# Fitting a nanobody to a greasy patch among charges

How do you cover exposed methionine, leucine and aromatic side chains when lysines and glutamates lie right beside them? Burying nonpolar surface is favorable, but stripping water from a charge is costly unless it finds a partner. That is the problem posed by this site on a bacterial DNA-binding protein of the MmcQ/YjbR family.

Target sequence: MKKPIAFSFVLDELFSIHPTVKPMFGCHAIYHGEKIVLITRNKPEHAYDNGVWVATTPEHHDSLKSEFPSLRSINLFGSKETAWQNIPAEADDFEEAVLKACAHICKGDKRIGKIPKAKKRKKS

Starting nanobody: QVQLQESGGGLVQPGGSLRLSCAASGTLSDILLMGWYRQAPGKERELVASIFAYGSAEYAESVEGRFTISRDNVKNTLYLQMNSLKPEDTAMYYCRDILEDSWGQGTQVTVSS

The two are predicted to dock like this:
């Protein structure tokens, strides 16, 4: 029996970009092509970090925070600022914020999404 | 370019133990999510254990209670302690920077009487 995808309504909202999903332990990474856009997590352990993690860069944190006031750093990644920001599951506006983030992704918002460093264009 | 190099593999009898190491060329504490994967002959690679930068570890059901992932940020080394080894643990083991999709070259573990 496969594990359920946390906050699976995200996939419905992203259907137009044909997302692919890669499971991890208790998390699911959501891709648009080669670009990771979101990670979803909902586990009993470290519940502060449950939510929808948005792939971005530190230069975009201020502008994203103005649109997504509940965005916060992810404790599982340590104390340093990283490229990732969480829309927390415990936020009062959680579903509204996630739907807005999905809409931005569908419109090609350049602040969201990241091609992994090791993913180099290679073609024989 | 991130470099990952595994070591510590070998031939061991059922019930034995091995400790795998993964040396990272960069600062390990900057790597947000590390994992050990394995690939047995004729099978796809599977995630065996993972650990976040802040130390929360997860395991595949088949190895839980027998394997322990850990990290030493001073030595920039990721470890996999494998106890109570079984023939079905025979595989090439790879470490990976999961979010950046960087792989080591692998180390062979063979469990055979």
């Amino acid at each position: 029996m496969k594990k359920p995808i946390a906050f699976s309504f995200v996939l419905d909202e992203l259907f137009s970009i044909h997302p692919t999903v890669k499971p991890m332990f208790g998390c699911h990474a959501i891709y648009h092509g080669e670009k990771i856009v979101l990670i979803t997590r909902n586990k009993p352990e470290h519940a502060y970090d449950n939510g929808v993690w948005v792939a971005t860069t530190p230069e975009h944190h201020d502008s994203l925070k103005s649109e997504f006031p509940s965005l916060r750093s992810i404790n599982l990644f340590g104390s340093k600022e990283t490229a990732w920001q969480n829309i927390p599951a415990e936020a009062d506006d959680f579903e509204e914020a996630v739907l807005k983030a999905c809409a931005h992704i569908c419109k090609g918002d350049k602040r969201i999404g990241k091609i992994p460093k090791a993913k180099k264009r290679k073609k024989s | 370019q991130v470099q990952l190099q595994e070591s510590g593999g070998g031939l061991v009898q059922p019930g034995g133990s091995l400790r795998l190491s993964c040396a990272a060329s960069g600062t390990l504490s900057d790597i947000l999510l590390m994992g050990w994967y394995r690939q047995a002959p004729g099978k796809e690679r599977e995630l065996v254990a993972s650990i976040f930068a802040y130390g929360s570890a997860e395991y595949a059901e088949s190895v839980e209670g027998r394997f322990t992932i850990s990290r030493d940020n001073v030595k920039n080394t990721l470890y996999l302690q494998m106890n109570s080894l079984k023939p079905e643990d025979t595989a090439m083991y790879y470490c990976r920077d999961i979010l950046e999709d960087s792989w080591g070259q692998g180390t062979q573990v063979t469990v055979s009487s």

All structures and binding outcomes here come from computation, not measurement. Every mutation is in the nanobody, and each variant is compared with its parent, the best design so far. Numbering runs sequentially along each chain, with no antibody scheme.

## Aspartate 30 to glutamate, glutamate 58 to glutamine

If these mutations go ahead, the parent is predicted to remain by far the better binder. In the parent, Asp30 in CDR1 forms a salt bridge with target Lys80, while Glu58 in CDR2 pairs with target Lys43 and rests against Phe25. The variant has no reliable pose. Lengthening one acid and neutralizing the other could disturb either pairing.

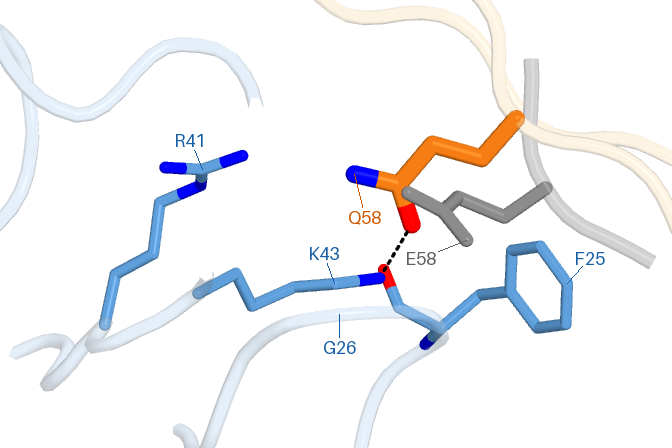
Glutamate 58 to glutamine near target Phe25, Arg41 and Lys43, with the old side chain gray, the new one orange and the target blue. Throughout, dashed lines are the polar contacts of just the one model drawn; the text counts only contacts that most of the models share.

## Leucine 32 to proline, leucine 33 to phenylalanine

In this CDR1 double mutant, predicted binding is enhanced, and it becomes the parent. Pro32 keeps leucine's contact with target Phe77 and trades Thr82 for Glu81. Phe33, like the leucine before it, lies against target Met24. Proline may stiffen the loop, and aromatic rings suit methionine's polarizable sulfur, but the two contributions cannot be separated.

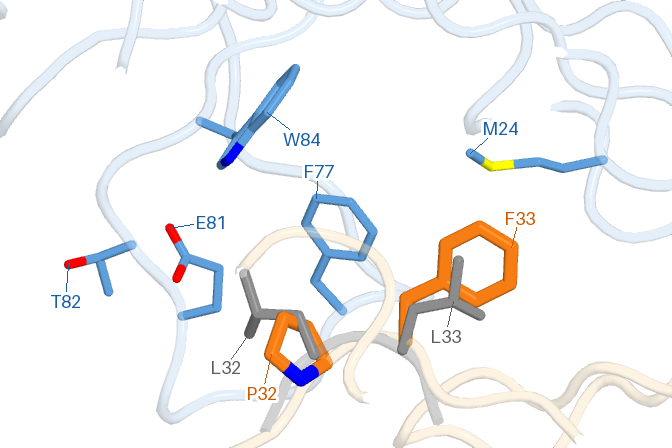
Leucine 32 to proline and leucine 33 to phenylalanine, with target Met24, Phe77, Glu81 and Thr82.

## Phenylalanine 33 to lysine

Set against the parent, the Lys33 variant is predicted to bind far worse. The ring covering target Met24 gives way to a flexible, charged chain, and no convincing complex emerges. As the only mutation, it suggests that this spot needs nonpolar cover.

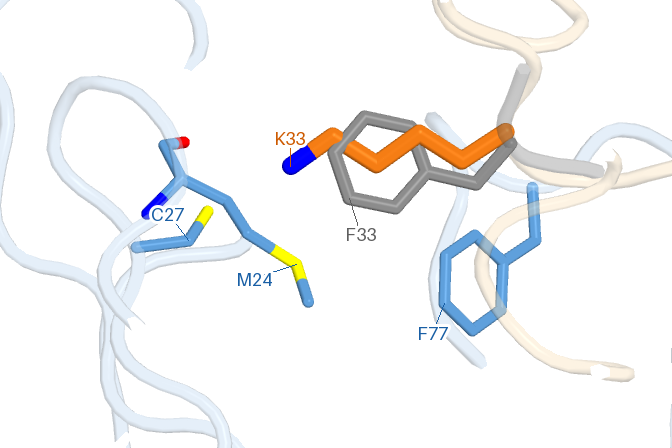
Phenylalanine 33 to lysine, overlaid on the parent's pose, with target Met24, Cys27 and Phe77.

## Leucine 99 to phenylalanine, glutamate 100 to tryptophan

For this CDR3 variant, we'd expect much weaker binding than the parent's. Leu99 normally nestles against target Phe77 and Trp84, while Glu100 hydrogen bonds to the backbone of target Lys117 and Ala118. The variant's placement is uncertain. Larger rings may crowd the site, and tryptophan removes an acid from a lysine-rich neighborhood.

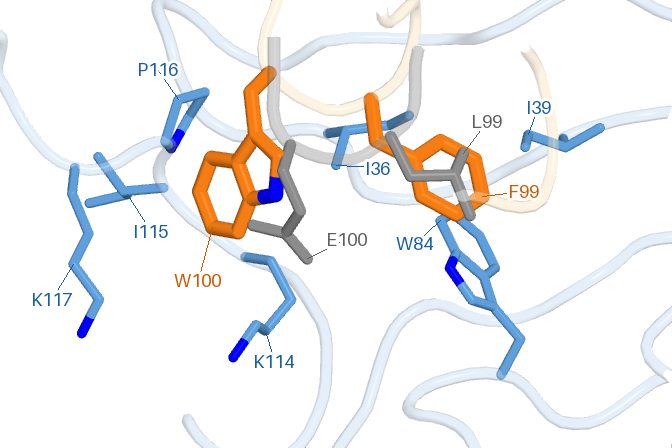
Leucine 99 to phenylalanine and glutamate 100 to tryptophan, with target Trp84, Lys114 and Lys117.

## Alanine 53 to glycine, tyrosine 54 to histidine, tyrosine 59 to asparagine

With these CDR2 mutations, the variant is expected to fall far behind the parent. The parent's Ala53 and Tyr54 both make backbone hydrogen bonds to target Leu76, whereas Tyr59 only grazes target Phe25. Side-chain swaps need not break backbone bonds, so the lack of a dependable pose may reflect an altered loop shape.

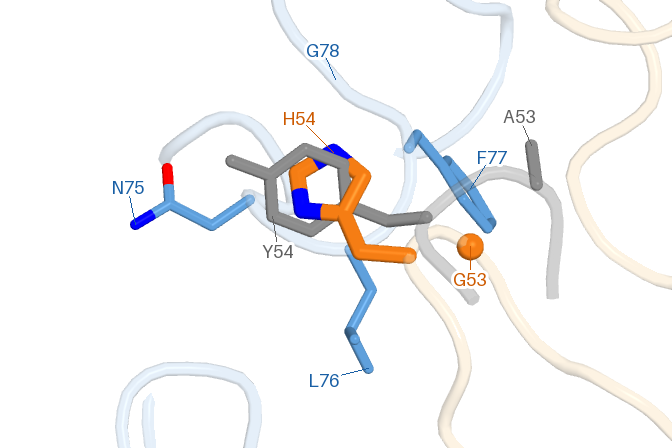
Alanine 53 to glycine and tyrosine 54 to histidine, with target Leu76, Phe77 and Gly78.

## Glutamate 58 to tyrosine, leucine 99 to methionine

This pair sharply diminishes predicted binding, and leaves no trustworthy pose. Tyrosine removes Glu58's awkward proximity to target Glu45, but also its salt bridge to target Lys43. Methionine replaces the branched leucine against target Phe77 and Trp84 with a more flexible chain. Either could be responsible.

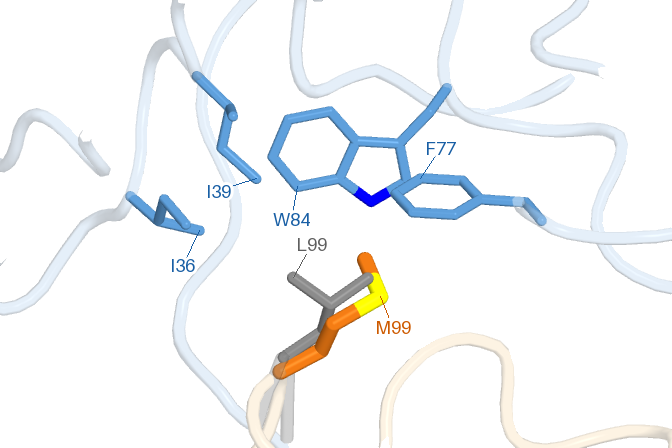
Leucine 99 to methionine, overlaid on the parent's pose, with target Ile39, Phe77 and Trp84.

## Proline 32 to isoleucine, leucine 99 to phenylalanine

Modelled against the parent, this variant is judged a far worse binder. Both original residues touch target Phe77, and their larger replacements yield no clear docking arrangement. Phe99 has now appeared in two poor variants, which hints at limited room, although it has never been tested alone.

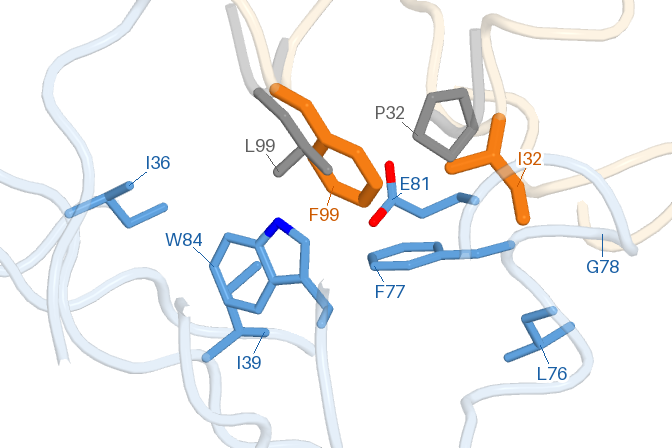
Proline 32 to isoleucine and leucine 99 to phenylalanine, overlaid on the parent's pose, with target Phe77, Glu81 and Trp84.

## Tyrosine 54 to glycine

For the Gly54 variant, we'd expect stronger binding than the parent's, so it is carried forward. Glycine gives up the ring's packing on target Leu76 but keeps the backbone hydrogen bond to it. Binder Ala53 loses its own bond to that leucine, and binder Glu100 loses one to target Lys117. These losses do not explain the gain; perhaps glycine lets CDR2 turn with less strain.

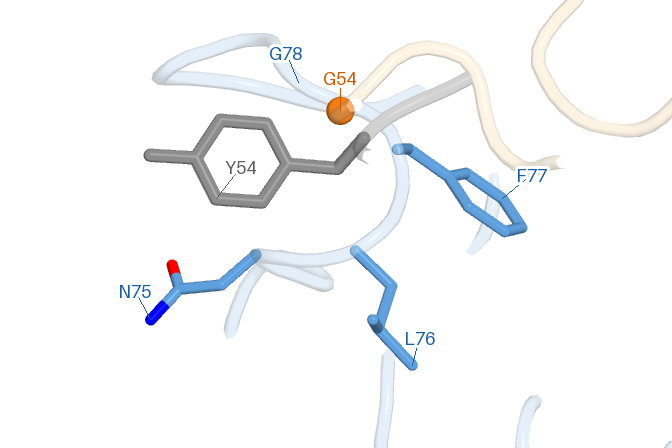
Tyrosine 54 to glycine, with target Asn75, Leu76, Phe77 and Gly78.

## Glutamate 58 to aspartate

If this mutation goes ahead, the variant should roughly match the parent in predicted binding. The shorter acid still touches target Phe25 and pairs with Lys43, while no longer sitting close to target Glu45. Charge seems to matter more than length here. With no clear gain, the parent stays.

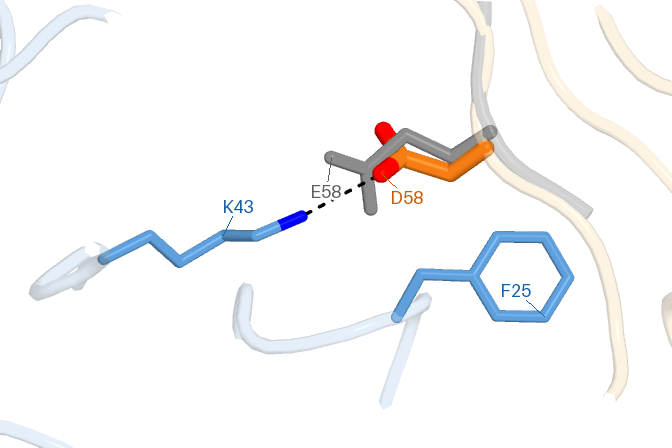
Glutamate 58 to aspartate, with target Phe25 and Lys43.

## Glutamate 58 to aspartate, tyrosine 59 to methionine

Predicted binding is preserved in this double mutant, and the parent is again retained. Asp58 keeps the salt bridge to target Lys43, though this time it stays near target Glu45, so shortening the acid does not reliably avoid that repulsion. Met59 merely brushes target Phe25, as tyrosine does, suggesting a peripheral position.

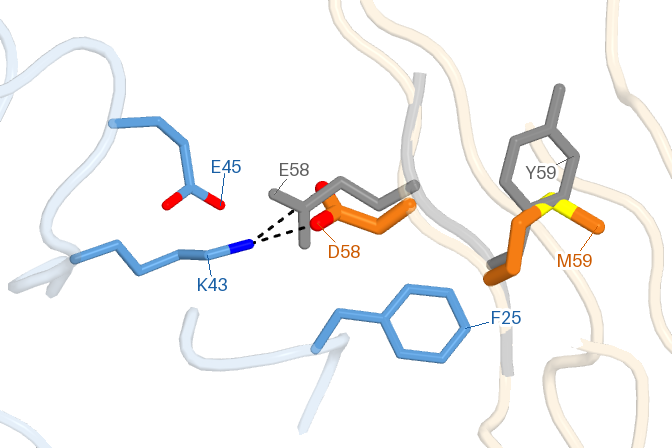
Glutamate 58 to aspartate and tyrosine 59 to methionine, with target Phe25, Lys43 and Glu45.

## Phenylalanine 33 to isoleucine, glycine 54 to glutamate, glutamate 58 to tryptophan

Compared with the parent, this variant is computed to bind far worse, with no credible pose. It removes the ring over target Met24, adds a charge beside target Leu76 and takes away the acid that pairs with target Lys43. Every variant lacking that acid has fared badly, but always alongside other mutations.

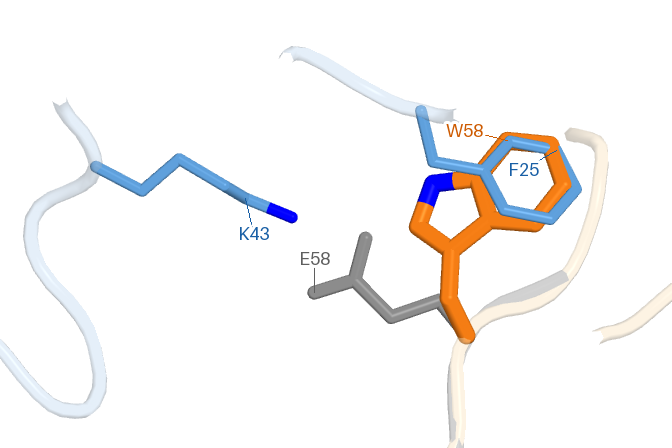
Glutamate 58 to tryptophan, overlaid on the parent's pose, with target Phe25 and Lys43.

## Proline 32 to leucine, aspartate 101 to valine

Here we'd expect much weaker binding than the parent's. The nanobody docks differently: residue 32 leaves target Phe77 for Met24 and Pro116, while residue 101 in CDR3 leaves target Pro116 and only skims Lys43 and Glu45. Leu32 is compatible with the original pose in the starting design, so leucine alone may not explain the shift.

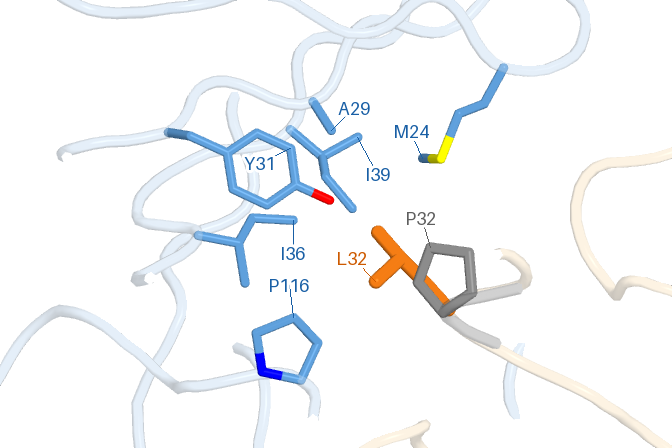
Proline 32 to leucine, with the parent overlaid on the new pose, near target Met24, Tyr31 and Pro116.

## Serine 56 to arginine, aspartate 101 to methionine

With these mutations, the parent is predicted to stay well ahead. In CDR2, Ser56 touches target His46; arginine hydrogen bonds to that histidine, forms a salt bridge with Glu45 and reaches Leu76. Met101 keeps target Pro116 and adds Tyr31. These attractive contacts do not account for the result. One possibility is that both mutations make the binder more positive against a lysine-rich target.

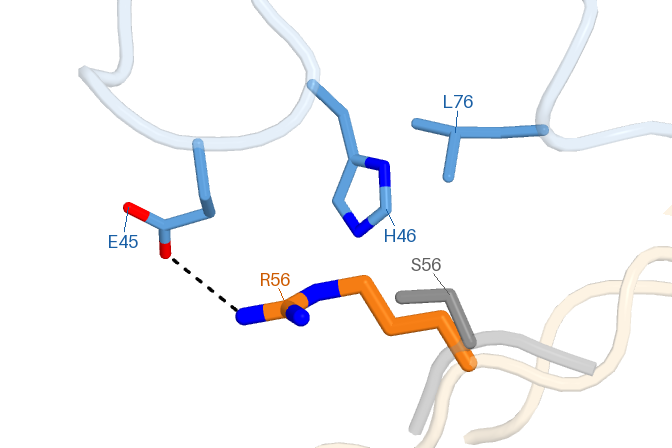
Serine 56 to arginine, with target Glu45, His46 and Leu76.

## Glycine 54 to lysine, glutamate 100 to arginine

Predicted binding is greatly diminished in this mutant. Lys54 retains the backbone bond to target Leu76 and adds packing against it. Arg100, however, loses glutamate's salt bridge to target Lys114 and makes only glancing contact with Pro116 and Lys117. Reversing a charge among lysines is a plausible cause, though losing glycine may also contribute.

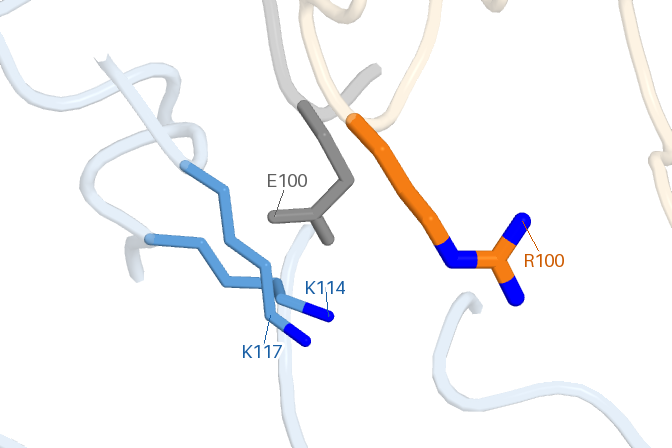
Glutamate 100 to arginine, with target Lys114 and Lys117.

## Phenylalanine 33 to tryptophan, serine 56 to tyrosine, leucine 99 to isoleucine

Modelled against the parent, this variant is judged the better binder and takes its place. Trp33 extends from target Met24 to Cys27 and Phe77. Tyr56 spreads from target His46 to Glu45 and Leu76, and Ile99 keeps leucine's partners, target Phe77 and Trp84. Binder Ser29 and Asp30 also engage target Lys80. Broader coverage without added charge probably helps, but no single mutation can take the credit.

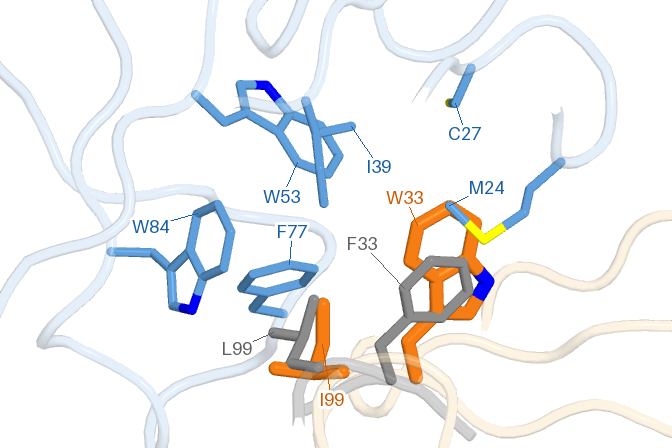
Phenylalanine 33 to tryptophan and leucine 99 to isoleucine, with target Met24, Cys27, Phe77 and Trp84.

## Isoleucine 98 to valine

For the Val98 variant, we'd expect weaker binding than the parent's, so isoleucine stays. This CDR3 residue still touches target Met24, but in the framework, Leu47 loses target Met24 and Ala60 loses target Phe25. Binder Glu58 also ends up near target Glu45. Removing one methyl group appears to loosen the surrounding fit.

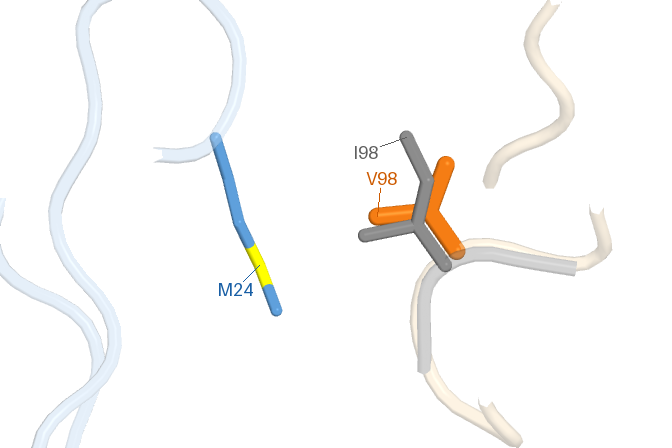
Isoleucine 98 to valine, with target Met24.

## What this target wants

The best design carries Pro32, Trp33, Gly54, Tyr56 and Ile99. It is predicted to bind far better than the starting nanobody, with a confidently modelled interface.

Final nanobody: QVQLQESGGGLVQPGGSLRLSCAASGTLSDIPWMGWYRQAPGKERELVASIFAGGYAEYAESVEGRFTISRDNVKNTLYLQMNSLKPEDTAMYYCRDIIEDSWGQGTQVTVSS

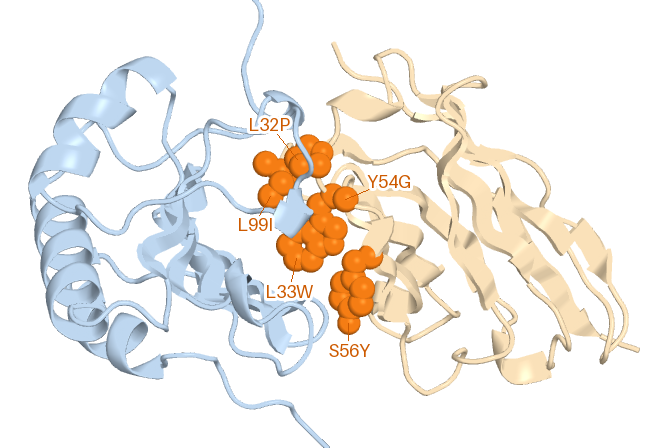
The final complex, with the target pale blue, the binder pale orange and the side chains that differ from the start as orange spheres.

The predictions favor close nonpolar cover at the center. Target Met24 is covered by binder Leu47, Ile98 and an aromatic at 33, while target Phe77 meets binder Pro32, Trp33, Phe52 and Ile99. Position 99 appears to suit a branched aliphatic residue. In CDR2, glycine is preferred to tyrosine at 54, where the backbone bonds to target Leu76, and Tyr56 covers that leucine and target His46.

Around the edge, the predictions favor acids facing lysines: binder Asp30 with target Lys80, Glu58 with Lys43, Glu100 with Lys114 and Asp101 with Lys119. Aspartate serves about as well at 58.

The clearest things to avoid are lysine at 33 and trimming Ile98 to valine. Removing the edge acids, adding positive charge and placing phenylalanine or methionine at 99 also accompany poor predictions, though that evidence comes from combined mutations.